Biochemist: A phenylalanine stands out on a helix of our target, an ABM domain-containing protein, at a site where helices, loops and strands meet. Its partner is a helical minibinder of 91 residues.

The target sequence is: MLTVIATLSSENSDAERLLTELENLQQSSRQEVGCLRYELSVKNDAEQTTYLVSEQWASNEHFEAHKNAPHFKAFGDAVGAFITSTNIDVYKTIG

The starting binder is: SLEEAIRRLAREDERELEEMKEEIMRRVLREARNFEEARAALRRELREVGRKFFKRASEELDFELANKVAQKAVNKARRELLERLRRHFGA

Modelled complex:
Amino acid sequence: MLTVIATLSSENSDAERLLTELENLQQSSRQEVGCLRYELSVKNDAEQTTYLVSEQWASNEHFEAHKNAPHFKAFGDAVGAFITSTNIDVYKTIG
Amino acid sequence: SLEEAIRRLAREDERELEEMKEEIMRRVLREARNFEEARAALRRELREVGRKFFKRASEELDFELANKVAQKAVNKARRELLERLRRHFGA
Repeated sequence: MLTVIATLSSENSDAERLLTELENLQQSSRQEVGCLRYELSVKNDAEQTTYLVSEQWASNEHFEAHKNAPHFKAFGDAVGAFITSTNIDVYKTIG
Repeated sequence: SLEEAIRRLAREDERELEEMKEEIMRRVLREARNFEEARAALRRELREVGRKFFKRASEELDFELANKVAQKAVNKARRELLERLRRHFGA
């Protein structure tokens, strides 16, 4: 079982567009086999908006399938040009 | 190797952005009447550059790595050019 913590940042002017695309991704991801949790959180600073995506996947194989899914590729195509920062950390779930 | 691709793409992006920075600034300053208009124009210019760099990187790298590579050069340029714009407009 995996816990995945992703952060994605954009300029504040792009925050609504990024949220829309993240909500679309969340909806599709929650329908994937092996998606146990897919939550969105937000932090606002003076110049940047950062979204935190907290995910839980049944296995490495399920998470790899997620990264190759059409809705994940569509998300990347929609937002990749204006995301100023991305970080994804993968943890083994222990409790 | 994955590390070699990342380094190569990053160097290409930085070189290209260095070559276009002055032209970007000229276009921005020609159109903008104040700092906020200049900042908006710069954002549009760098978004197109970022699109090019992301598309190129995404041919070899997954989303996270493609974004990190493309945004490295773009973010550095954004910081530098915003400082120049602030000095120009007294902001």

What are we judging the mutants by?

Structural biologist: Every structure and outcome here is computed, and none is measured. Each mutant is compared with the template, meaning the best design so far.

Biochemist: What does Ala41 to Leu do, in the binder's second helix?

Structural biologist: It is predicted to be neutral. Neither side chain keeps a contact with the target, so the extra hydrophobic surface seems to go unused. The template stays, as it does unless a mutant ranks higher.

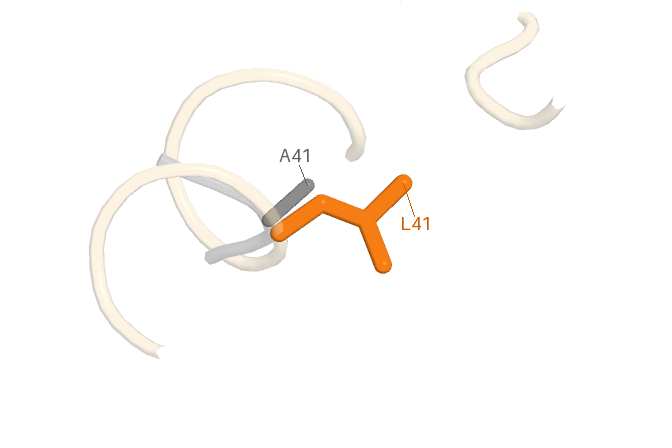
Binder Ala41 to Leu, old side chain gray and new orange, with no target residue (otherwise blue) close enough to draw. Only one of the repeated predictions is pictured each time, with dashes for its possible hydrogen bonds; the text follows the consensus of the predictions, so the two can differ.

Biochemist: And Glu64 to Lys, in the third helix?

Structural biologist: That mutant ranks far lower. The glutamate lies against the target's Thr86 and Ile88 and hydrogen-bonds to the Ile88 backbone. With lysine, the binder cannot be placed reliably, plausibly because an ammonium group cannot accept that bond.

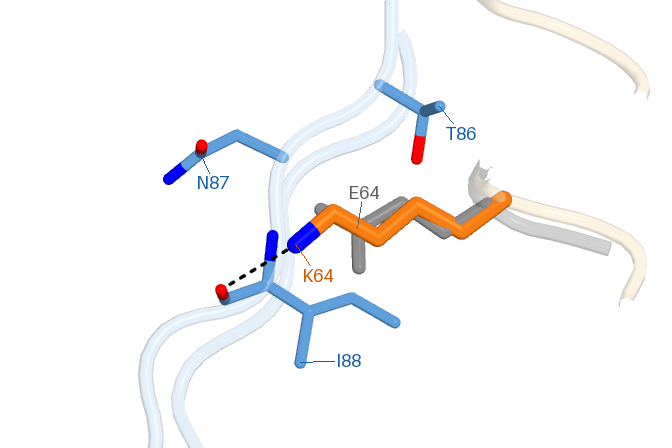
Binder Glu64 to Lys, beside target Thr86, Asn87 and Ile88.

Biochemist: How about Arg39 to Glu, in the second helix?

Structural biologist: The reversal is predicted to be tolerated. Neither residue steadily engages the target. A hydrogen bond from binder Arg43 to target Ser13 disappears, at no evident cost.

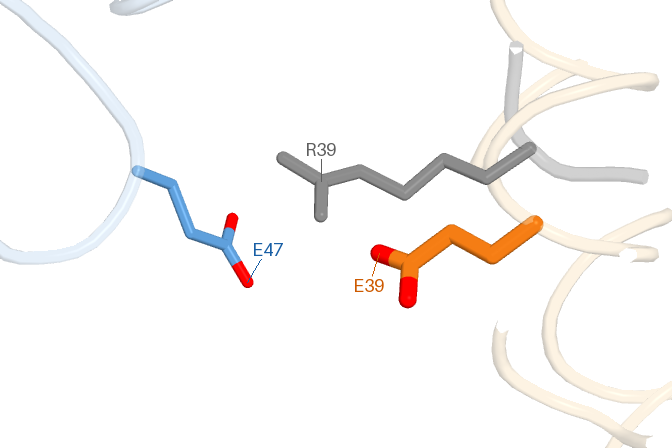
Binder Arg39 to Glu, with target Glu47.

Biochemist: What happens with Phe63 to Gln, in the third helix?

Structural biologist: It is predicted to be severely damaging. The ring nestles among the target's Leu8, Phe72, Phe75, Gly76, Val79 and Thr86, a largely hydrophobic patch. Glutamine yields no dependable complex, probably because a polar amide is a poor match for that surface.

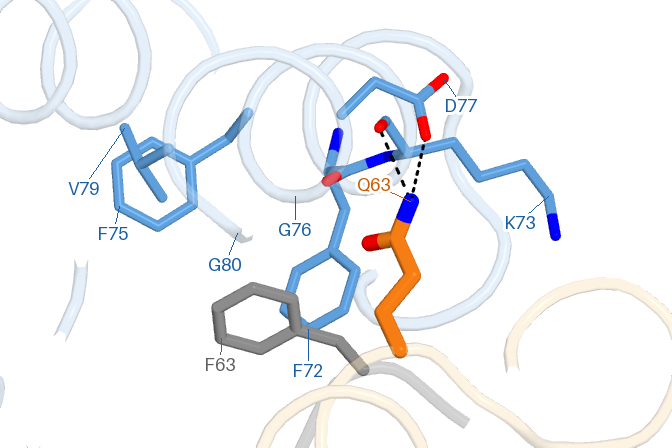
Binder Phe63 to Gln, with target residues including Phe72, Phe75, Gly76 and Val79.

Biochemist: And Lys68 to Glu, along the same helix?

Structural biologist: It ranks lower. The lysine only grazes the target's Thr86 and Asn87, yet the mutant's docking is uncertain. Such light contacts do not explain the loss.

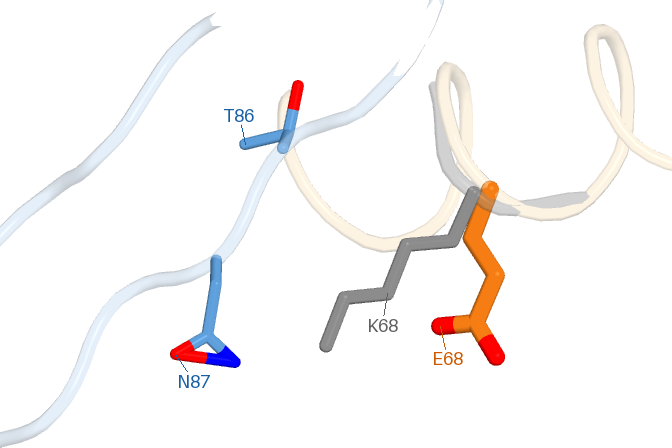
Binder Lys68 to Glu, near target Thr86 and Asn87.

Biochemist: What of Arg51 to Gln, in the second helix?

Structural biologist: The ranking is about the same. Both side chains rest on the target's Ala81, so that contact apparently needs no charge. Binder Phe63 loses touch with target Phe72 without a clear penalty.

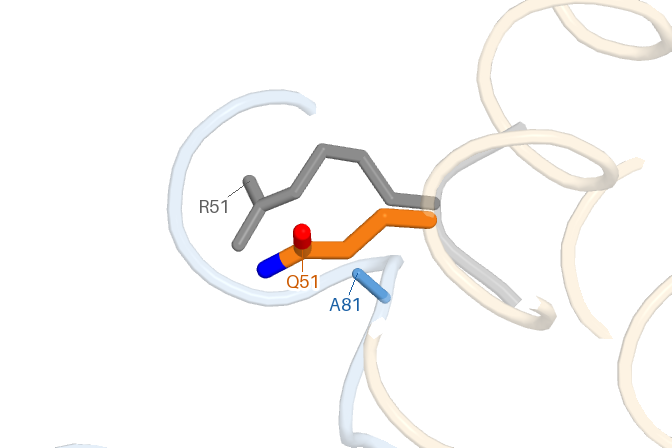
Binder Arg51 to Gln, beside target Ala81.

Biochemist: How does Asn75 to His fare, in the third helix?

Structural biologist: This substitution is predicted to be neutral. Histidine preserves the hydrogen bond to the target's Thr84 backbone and adds packing there, while binder Asn67 loses its bond to the backbone of target Gly80. The template keeps asparagine.

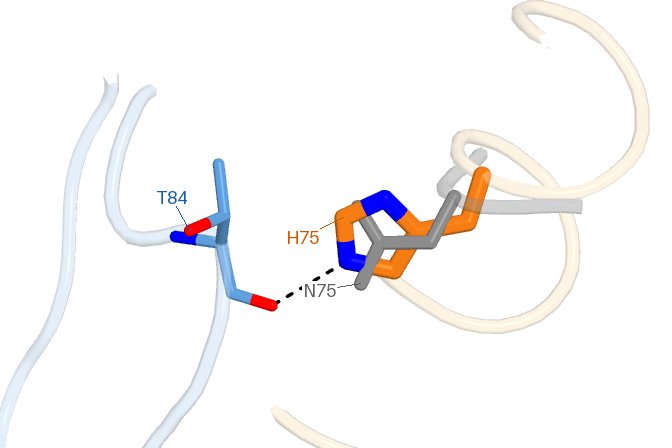
Binder Asn75 to His, beside target Thr84.

Biochemist: And Glu60 to Leu, late in the second helix?

Structural biologist: It ranks level with the template. Neither residue has a lasting contact with the target. Binder Arg43 again gives up its hydrogen bond to target Ser13, with little apparent effect.

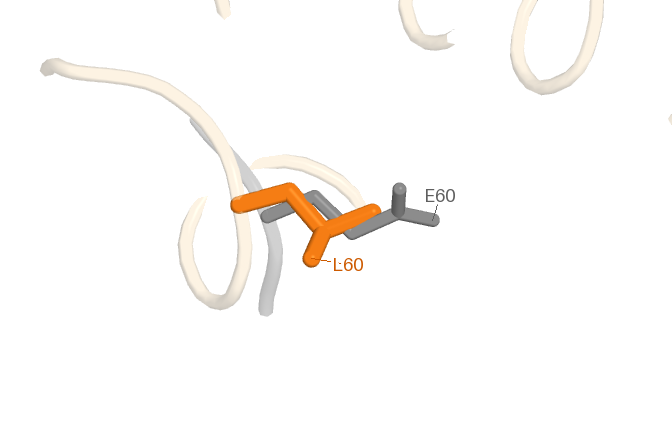
Binder Glu60 to Leu, with no target residue near enough to show.

Biochemist: What about Phe54 to Thr, also in the second helix?

Structural biologist: The modelled interface deteriorates sharply. The ring covers the target's Gly76 and Gly80, and with threonine no convincing arrangement emerges. Glycines leave the backbone exposed for a flat ring to lie on, and threonine is probably too short to reach it.

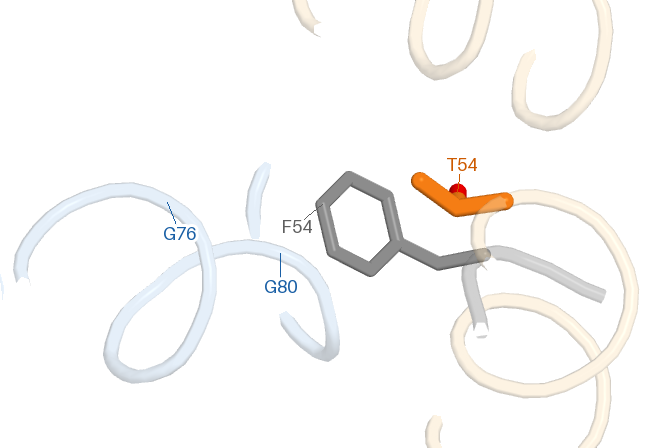
Binder Phe54 to Thr, with target Gly76 and Gly80.

Biochemist: And Phe54 to Tyr?

Structural biologist: That is predicted to be beneficial, and Tyr54 enters the template. It covers the same glycines, supporting the idea that a ring suits this spot. The hydroxyl makes no identified bond, and binder Arg51 comes near the like-charged target Arg17, so the contacts leave the gain unexplained.

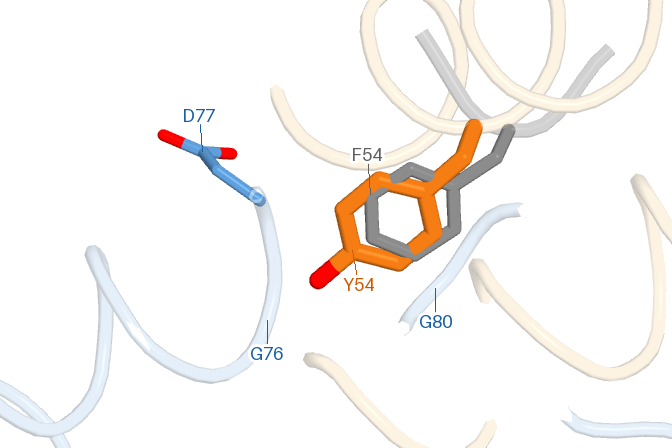
Binder Phe54 to Tyr, with target Gly76, Asp77 and Gly80.

Biochemist: What does Asn67 to Ser do, in the third helix?

Structural biologist: The modelled interface improves greatly, and Ser67 is carried forward. Asparagine hydrogen-bonds to the target's Thr86 and to the backbone of Gly80 and Ile83. Serine drops the backbone bonds but keeps the Thr86 bond and the packing against Ile83. Binder Gln71 now touches target Ser85 and bonds to Thr86, while binder Glu64 loses its Thr86 contact. The smaller residue may let the helix settle better against the strand.

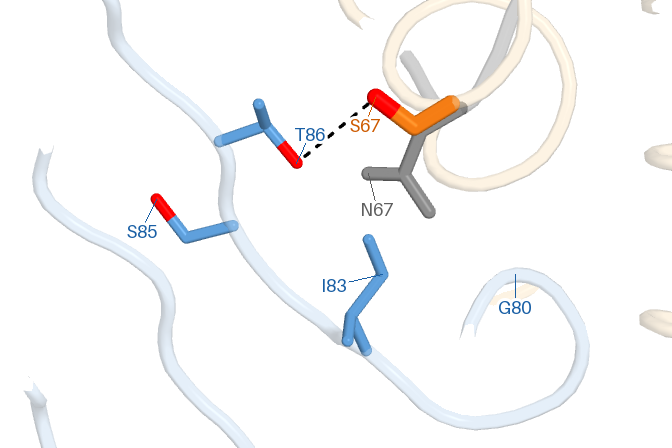
Binder Asn67 to Ser, among target Gly80, Ile83, Ser85 and Thr86.

Biochemist: How about Arg47 to Pro, in the second helix?

Structural biologist: It is predicted to be deleterious. Arginine forms a salt bridge with the target's Asp14 and leans on Phe82, and proline does neither. Binder Arg43 also loses its packing with target Ser13, and binder Asn75 its bond to target Thr84, perhaps because proline distorts the helix.

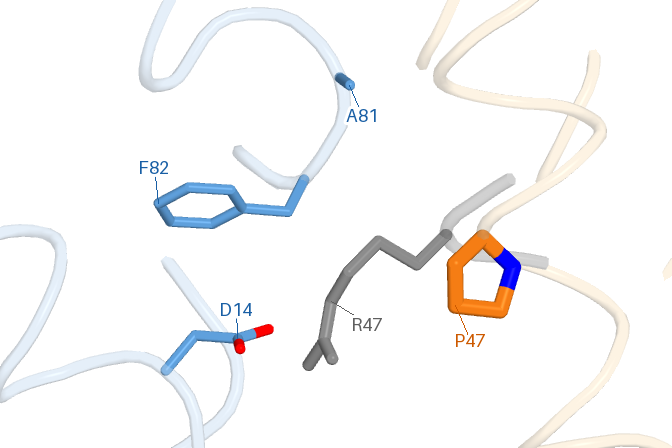
Binder Arg47 to Pro, with target Asp14, Ala81 and Phe82.

Biochemist: And Phe63 to Ile?

Structural biologist: This mutant ranks far lower. The template's ring fills the hydrophobic patch, now touching target Ile83 too, whereas isoleucine leaves the binding mode unresolved. Taken with glutamine, this suggests that the patch needs the ring's size and shape as well as its hydrophobicity.

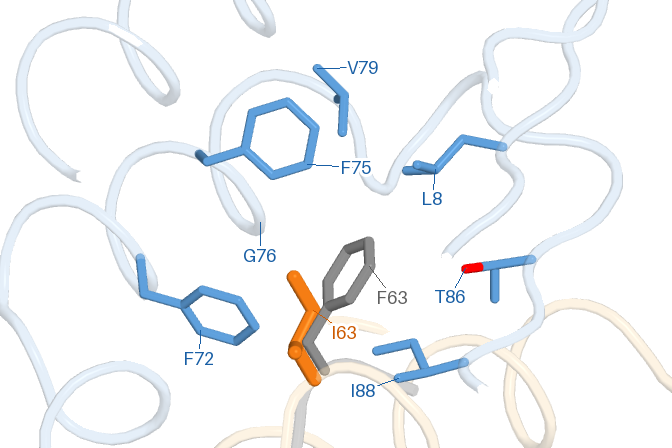
Binder Phe63 to Ile, with target residues including Leu8, Phe72, Phe75 and Val79.

Biochemist: What comes of Gln71 to Ser, in the third helix?

Structural biologist: It is predicted to be advantageous, so Ser71 joins the template. Glutamine spans the target's Ile83, Thr84 and Ser85 and bonds to Thr86, while serine touches only Thr84. Binder Glu64 and Ser67 gain packing against Thr86, and binder Asn75 against Thr84, though binder Phe63 and Ser67 leave Ile83. Less bulk here seems to let the neighbours fit the strand more closely.

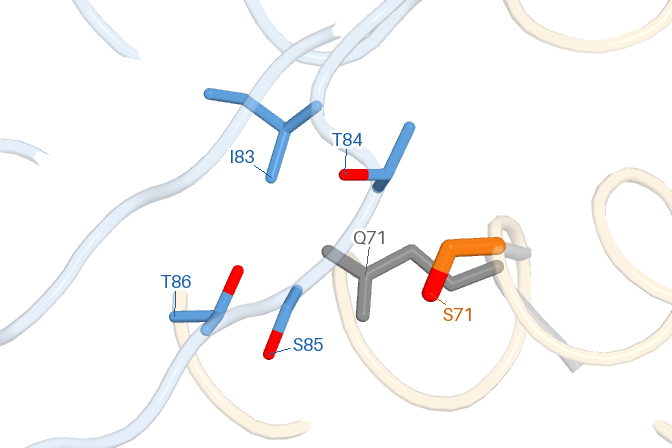
Binder Gln71 to Ser, along target Ile83, Thr84, Ser85 and Thr86.

Biochemist: And Asn75 to Glu?

Structural biologist: The modelled interface deteriorates markedly. Glutamate still touches the target's Thr84 but loses the backbone hydrogen bond. Asparagine and histidine can both donate to a backbone carbonyl and a carboxylate cannot, which may explain the difference.

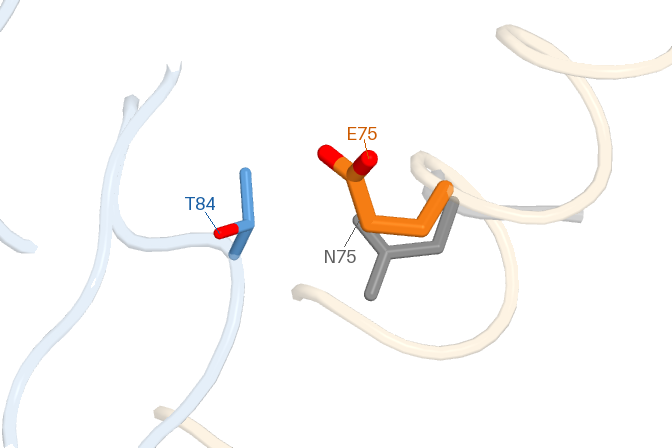
Binder Asn75 to Glu, beside target Thr84.

Biochemist: What about Ser71 to Leu?

Structural biologist: It is predicted to be strongly deleterious. Leucine reaches the target's Ile83 as well as Thr84, and binder Phe63 and Glu64 pick up target Ile83 and Asn87, respectively. However, target Thr86 loses both its Phe63 contact and its Ser67 hydrogen bond, and binder Arg43 no longer rests on target Ser13. The added bulk probably shifts the helix out of its seat.

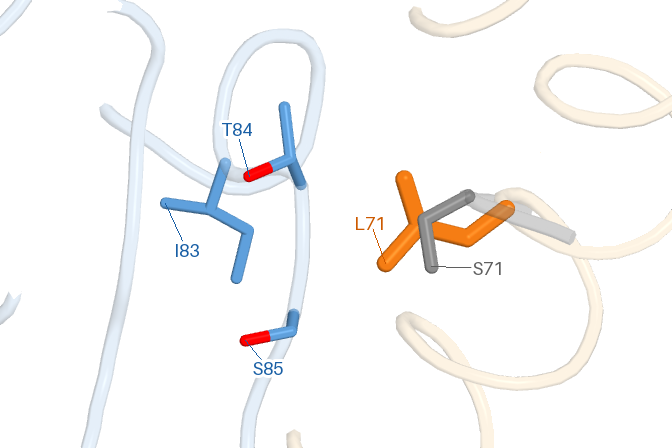
Binder Ser71 to Leu, with target Ile83, Thr84 and Ser85.

Biochemist: How does Gly50 to Trp fare, in the second helix?

Structural biologist: It ranks much lower. The glycine just brushes the target's Gly80 and Ala81, and tryptophan gives no trustworthy placement. There is likely no room for an indole against that loop.

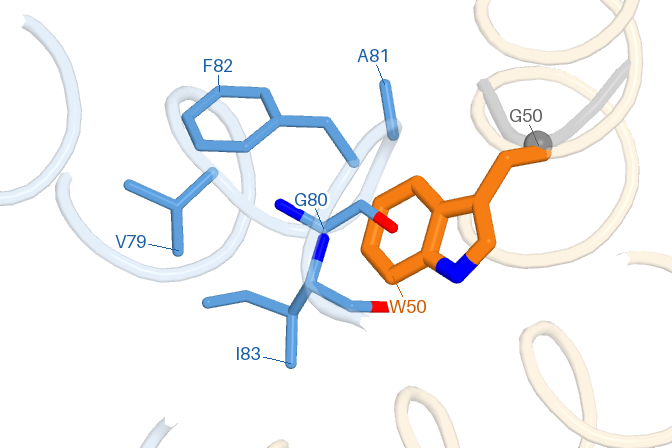
Binder Gly50 to Trp, laid onto the template's pose, with target Val79 through Ile83.

Biochemist: And Lys55 to Ala, in the same helix?

Structural biologist: The substitution is predicted to be neutral. Neither residue holds a contact with the target, so shortening the side chain appears to cost nothing. Lysine stays.

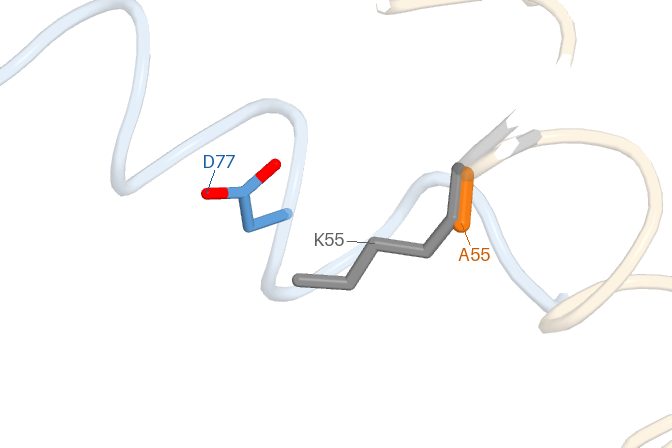
Binder Lys55 to Ala, with target Asp77.

Biochemist: Which design comes out best overall?

Structural biologist: The one carrying Phe54 to Tyr, Asn67 to Ser and Gln71 to Ser. It ranks far higher than the start, and its interface is predicted with confidence.

Its sequence is: SLEEAIRRLAREDERELEEMKEEIMRRVLREARNFEEARAALRRELREVGRKFYKRASEELDFELASKVASKAVNKARRELLERLRRHFGA

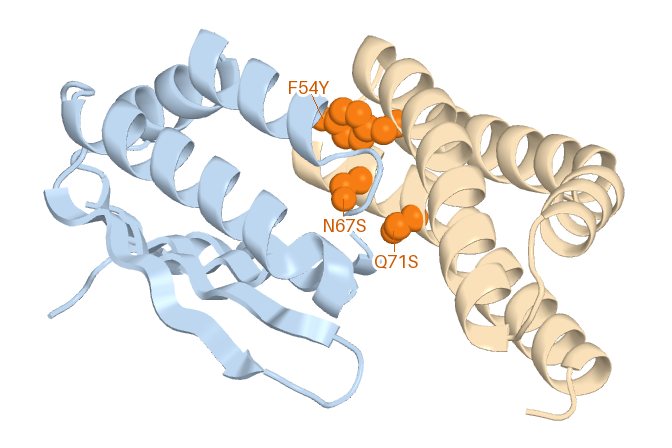
The final complex, with the target pale blue, the binder pale orange and the side chains that differ from the start as orange spheres.

Biochemist: So what does this target want from a binder?

Structural biologist: The predictions favor aromatic anchors: binder Phe63 in the patch around target Leu8, Phe72, Phe75 and Val79, and binder Tyr54 over target Gly76 and Gly80. Along the target's stretch from Thr84 to Ile88, they favor small serines at binder positions 67 and 71, flanked by backbone partners, an acceptor such as Glu64 and a donor such as Asn75. Binder Arg47 and Arg78 form modelled salt bridges with target Asp14 and Glu11, though no mutant tests Arg78.

They disfavor losing either ring, bulk at binder positions 50 or 71, proline at 47, lysine at 64, and glutamate at 68 or 75. Binder positions 39, 41, 51, 55 and 60 tolerate the substitutions tried. Along the strand, the fit of the whole helix appears to matter more than how much any one side chain touches.